User: What is the target, and where does the binder sit on it?

Expert: The target is an NttA domain-containing protein, a type II secretion system substrate from Methylovulum psychrotolerans. The site is a mostly helical surface with an adjoining loop, mixing nonpolar side chains with positively charged ones. The structures and binding effects discussed here are computational predictions, not measurements.

User: The target sequence, possibly one domain of the protein, is: MKFRFFLGVIGLLLMQAAQANEVSGKQWKAMIITHFPPAFCEDDSYFRQCLKLSSNVCQKAALSATKTCLTTLKERIPTTFTSKEQATEVGTMLGKCVGLSLDLKFAHQKSADSQCADASNWEQ

The starting design, a 68-residue minibinder, is: DKEFIIAQIEIAEEYIEENEREMREFEKNSDMNDPEARKKLKKFQQAGRRIYSKRQDLLQQLEEAEKQ

The two are predicted to dock like this:
């Protein structure tokens, strides 16, 4: 249950995007940069517990991964988001990119616990 | 979505190289006569194989997506 925070993170971001009729890609990226690091790094998140990261280390790594993923996926970020569905699709892709980046970056210290071996704990 | 799978492959390739660099830096700065240092080096080697395995899984997913 606690390791399914990824869906909740995307839901919160979707609510913020859905409150605007149209959101520029620049505004959307700013919301992502602000909100993804703390959301990925909540105290009981998969990334904190399974990768054995302090809040500070987690948030710094998540911020770096978020910026890298925004660059990697730049062709998927429209100049203007015109629907909730579009924002959801791109936000989900970005979240998967950030989660993958964290999981691979800290693979050498990942917990052997069976709850930490299954990527479905955060990739849903 | 083939473009997204390709992006994930690029990320995996970057972390294969980063894990290799971190492992080599650790080995250079550590006493390899110390059993705890050798154990940590083994963890880097295991991580490298795990990242590579994820890359291969993504390549298979890309191949399947291209058939559709």
């Amino acid at each position: 249950m606690k390791f399914r925070f990824f869906l909740g993170v995307i839901g919160l971001l979707l609510m913020q995007a859905a409150q605007a009729n149209e959101v520029s890609g620049k505004q959307w990226k700013a919301m992502i940069i602000t909100h993804f690091p703390p959301a990925f790094c909540e105290d009981d998140s998969y990334f904190r517990q399974c990768l054995k990261l302090s809040s500070n280390v987690c948030q710094k790594a998540a911020l770096s991964a978020t910026k890298t993923c925004l660059t990697t996926l730049k062709e998927r970020i429209p100049t203007t988001f015109t629907s909730k569905e579009q924002a959801t699709e791109v936000g989900t892709m970005l979240g998967k990119c950030v989660g993958l980046s964290l999981d691979l970056k800290f693979a050498h210290q990942k917990s052997a616990d069976s709850q930490c071996a299954d990527a479905s704990n955060w990739e849903q | 979505d083939k473009e997204f799978i390709i992006a994930q492959i690029e990320i995996a390739e970057e972390y294969i190289e980063e894990n290799e660099r971190e492992m080599r830096e650790f080995e250079k700065n550590s006493d390899m006569n110390d059993p705890e240092a050798r154990k940590k080096l083994k963890k880097f080697q295991q991580a490298g194989r795990r990242i590579y395995s994820k890359r291969q899984d993504l390549l298979q997913q890309l191949e399947e997506a291209e058939k559709q």

How do they meet?

Expert: The binder's first helix lies against the target's L73 and the helical stretch from M93 to K105, with a salt bridge to the target near either end. Its second helix meets target L100 and L104 and the loop residues A107 and H108.

User: Binder F44, in the second helix, rests against target H108. What does F44L do?

Expert: The variant is expected to be a weaker binder than the starting design. It has no reliable docked arrangement, so its contacts are unknown. A flat aromatic ring may suit the histidine better than a smaller, branched leucine.

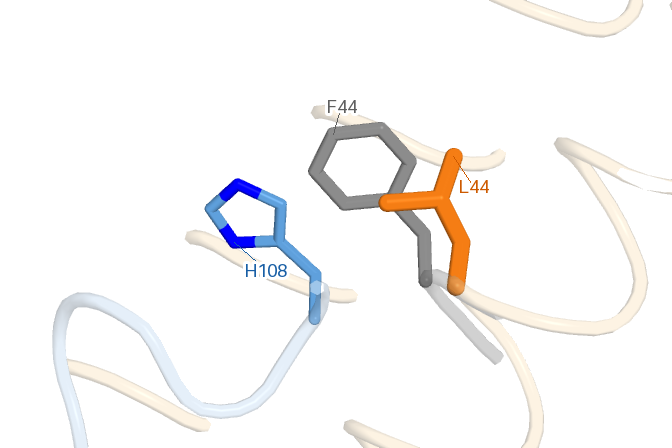
F44L beside target H108, with the old side chain in gray, the new one in orange and target residues in blue. These views use one predicted model apiece and draw its polar contacts as dashes; the description keeps to bonds found in a majority of the models.

User: In the first helix, binder E3 only grazes target R76. How does E3Q fare?

Expert: It is computed to be essentially neutral, and the starting design remains the best design so far. Q3 brushes target E75 instead. The negative charge seems dispensable at this marginal contact.

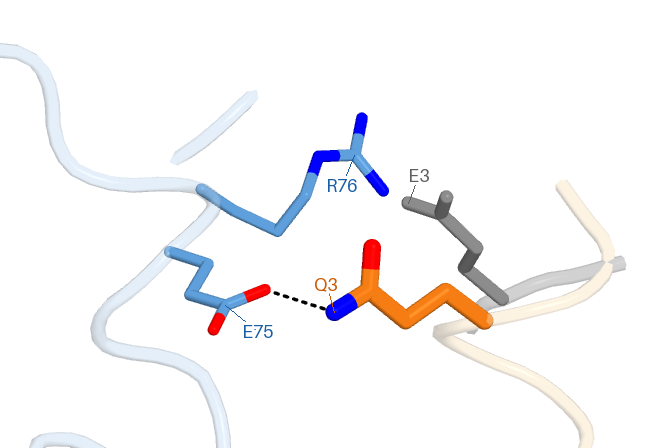
E3Q with target E75 and R76.

User: Binder D1, ahead of the first helix, forms a salt bridge with target R76. What about D1K?

Expert: That substitution is computed to be unfavorable, and the binder's placement becomes uncertain. Lysine would put a positive charge near the arginine, probably replacing attraction with repulsion.

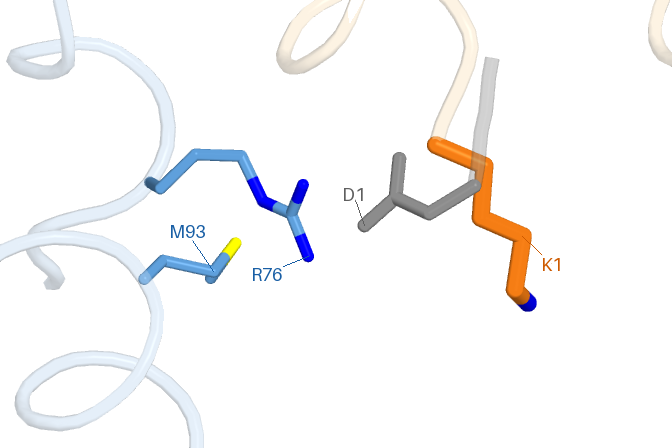
D1K with target R76 and M93.

User: Binder F4 nestles against target L73, M93 and K96. What happens with F4V?

Expert: A weaker binder is expected, with no dependable model of the complex. Valine is also hydrophobic, but is probably too short to span the leucine, the methionine and the lysine's hydrocarbon stem.

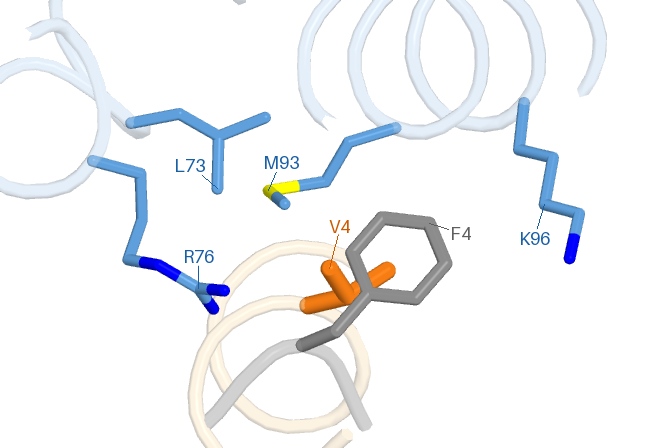
F4V with target L73, R76, M93 and K96.

User: Further along that helix, binder I11 contacts target C97. And I11A?

Expert: It is computed to be strongly unfavorable, and no convincing binding mode emerges. Trimming isoleucine to a methyl group likely leaves a gap in the middle of the interface.

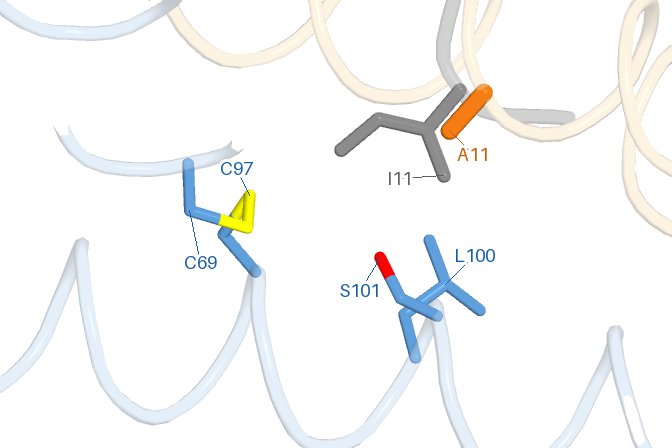
I11A with target C69, C97, L100 and S101.

User: Binder I51, in the second helix, sits against target L104 and A107. What does I51L give?

Expert: This variant is expected to be a much weaker binder, and it cannot be placed with confidence. The two side chains match in size but branch at different points, which suggests that shape matters here as well as hydrophobicity.

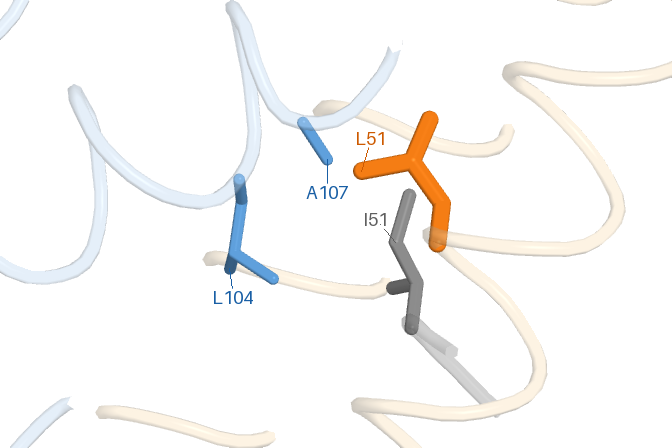
I51L with target L104 and A107.

User: Binder A7 lightly touches target T72 and L73. What is the prediction for A7E?

Expert: The substitution is computed to be unfavorable, even though E7 forms a salt bridge with target R76. The contacts don't explain this. Possibly, drawing a charged group away from water beside the nonpolar L73 costs more than the pairing returns.

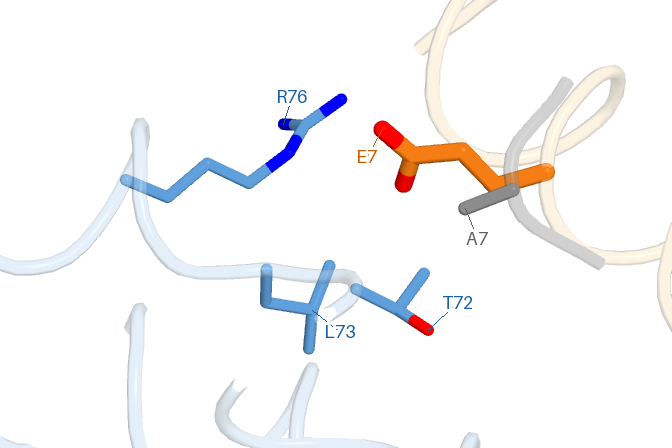
A7E with target T72, L73 and R76.

User: Binder K54 lies against target L100. How about K54E?

Expert: It is expected to make a weaker binder, whose position on the target is unresolved. Lysine's long hydrocarbon stem can cover a leucine while its charge stays in water, and the shorter glutamate may do this poorly. The charge reversal could also contribute.

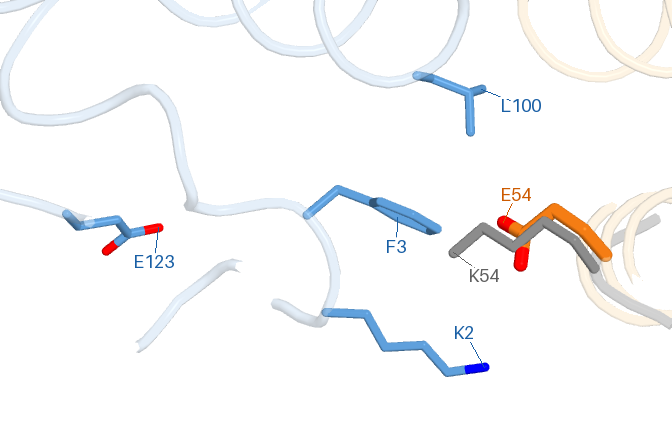
K54E with target K2, F3, L100 and E123.

User: Binder E18 makes a salt bridge with target K105. What comes of E18D?

Expert: The change is computed to be unfavorable and leaves the docking in doubt. Aspartate keeps the charge but is one carbon shorter, so it may not reach the lysine. It is also less suited to a helix.

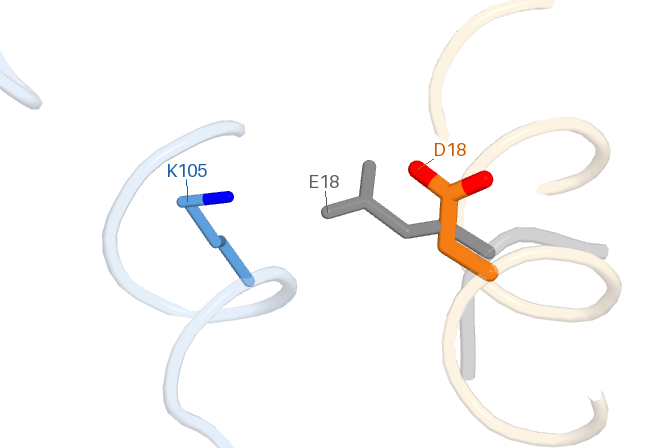
E18D with target K105.

User: Binder A47 meets the target loop at A107 and H108. What about A47M?

Expert: A much weaker binder is expected, and no trustworthy arrangement is found. Alanine presumably lets the second helix approach the loop closely, leaving too little room for methionine.

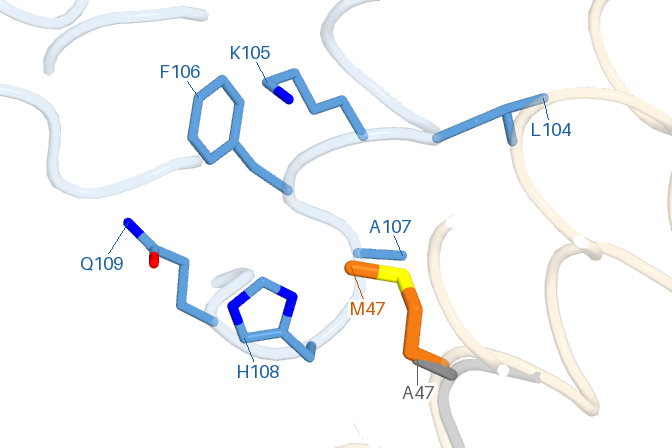
A47M laid onto the earlier design's pose, with target L104, K105, F106, A107, H108 and Q109.

User: Binder A12 makes only a glancing contact with target L104. How does A12G do?

Expert: It is computed to be highly unfavorable, with no settled placement. So light a contact hardly accounts for that. Glycine's flexibility may destabilize the first helix, which carries much of the binding surface.

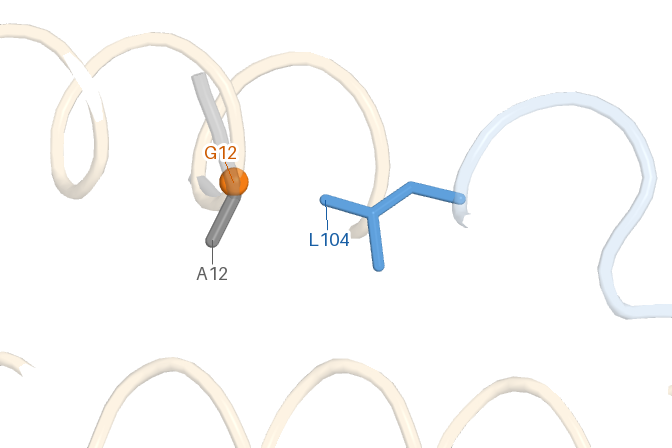
A12G with target L104.

User: Binder K43, in the second helix, just brushes target H108. What does K43A do?

Expert: The variant is expected to be a much stronger binder and becomes the best design so far. A43 still only skims H108, so the contacts don't explain the gain. Alanine may steady the helix, or help by removing a long, positive side chain near a site that already carries positive charge.

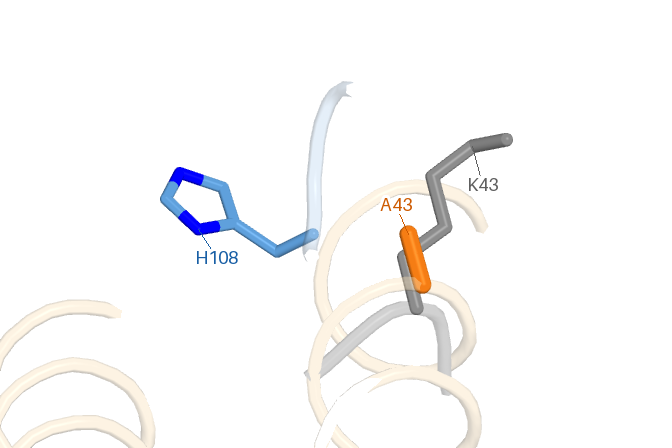
K43A with target H108.

User: With K43A in place, consider F44T, again replacing the binder ring that rests on target H108.

Expert: Against the best design so far, it is computed to be strongly unfavorable. T44 makes no consistent contact with the target. Elsewhere, binder Y15 loses target S101, and binder E18 loses its salt bridge to K105. Binder R50 now touches target K110 and hydrogen bonds to its backbone, while binder K54 reaches L104, but these evidently don't compensate. Together with F44L, this suggests that the ring helps hold the binder in position.

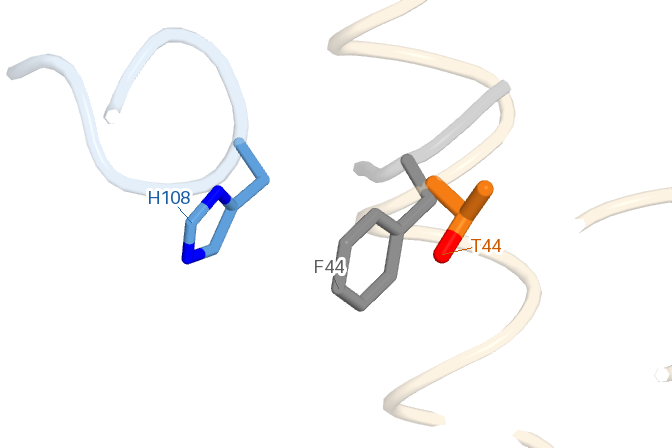
F44T with target H108.

User: Binder E3 sits at the fringe of target R76. What about E3D on the K43A design?

Expert: It is expected to be a weaker binder, although D3 keeps the same faint contact with R76. Since glutamine was tolerated in the starting design, length or helix preference may matter more here than charge.

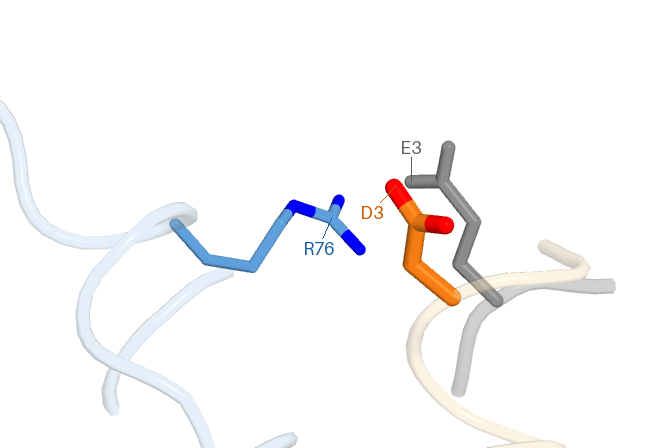
E3D with target R76.

User: Binder Q8, in the first helix, leans on target L100. How does Q8L fare?

Expert: This substitution is computed to be favorable, making K43A+Q8L the best design so far. L8 keeps the contact with L100 and adds target C97. A hydrocarbon side chain probably suits this nonpolar patch better than an amide, which gives up hydrogen bonds to water when buried.

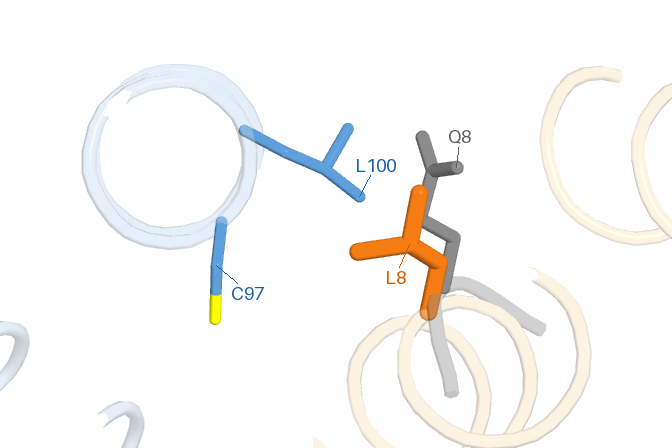
Q8L with target C97 and L100.

User: Binder Y15 lies across target S101, L104 and K105. What happens when Y15K is added?

Expert: A stronger binder is expected, so the substitution is kept. K15 touches the same target residues. Binder I11 gains target S101 and recovers C97, a contact missing from the preceding design, while binder I51 loses A107. Lysine's slender stem may preserve the packing while letting the first helix settle differently. The benefit is unlikely to come from charge pairing, since target K105 is also positive.

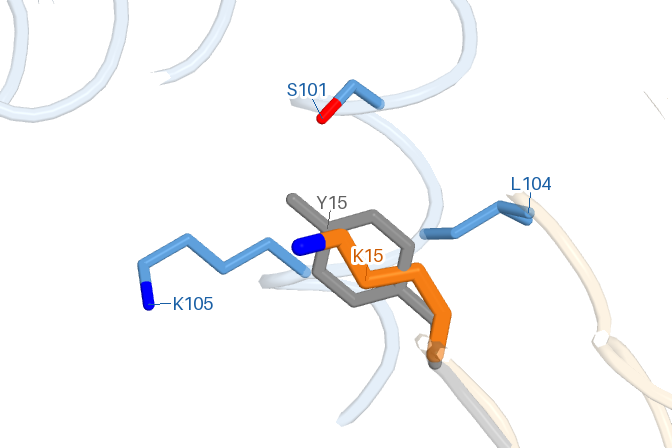
Y15K with target S101, L104 and K105.

User: Which design comes out best overall?

Expert: It is K43A+Q8L+Y15K, which is expected to be a much stronger binder than the starting design and has a confidently predicted interface. In this model, binder R50 also hydrogen bonds to the backbone of target A107.

Its sequence is: DKEFIIALIEIAEEKIEENEREMREFEKNSDMNDPEARKKLKAFQQAGRRIYSKRQDLLQQLEEAEKQ

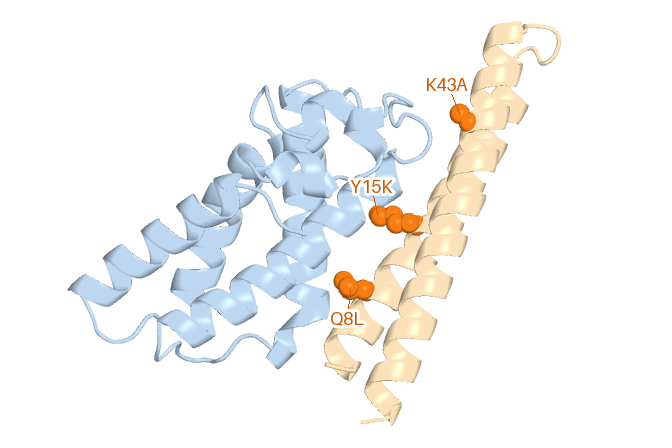
The final complex, with the target in pale blue, the binder in pale orange and the side chains that differ from the start as orange spheres.

User: So what does this target want from a binder?

Expert: Along the binder's first helix, the predictions favor substantial hydrophobic side chains: F4 against target L73, M93 and K96, L8 against C97 and L100, and I11 against C97 and S101. Beyond these, lysine is preferred to tyrosine at binder position 15. Acidic residues flank this strip, with binder D1 pairing with target R76 and the full length of E18 reaching K105.

On the second helix, they favor aromatic F44 against target H108, small A47 against the loop, isoleucine's particular shape at position 51 against L104, and K54's long stem over L100. Alanine is preferred to lysine at binder position 43.

They argue against shrinking binder F4, I11 or F44, enlarging A47, exchanging I51 for leucine, or reversing the charge of D1 or K54. Glycine at position 12 and aspartate at 3 or 18 are also disfavored, as is glutamate at 7, despite the salt bridge it forms.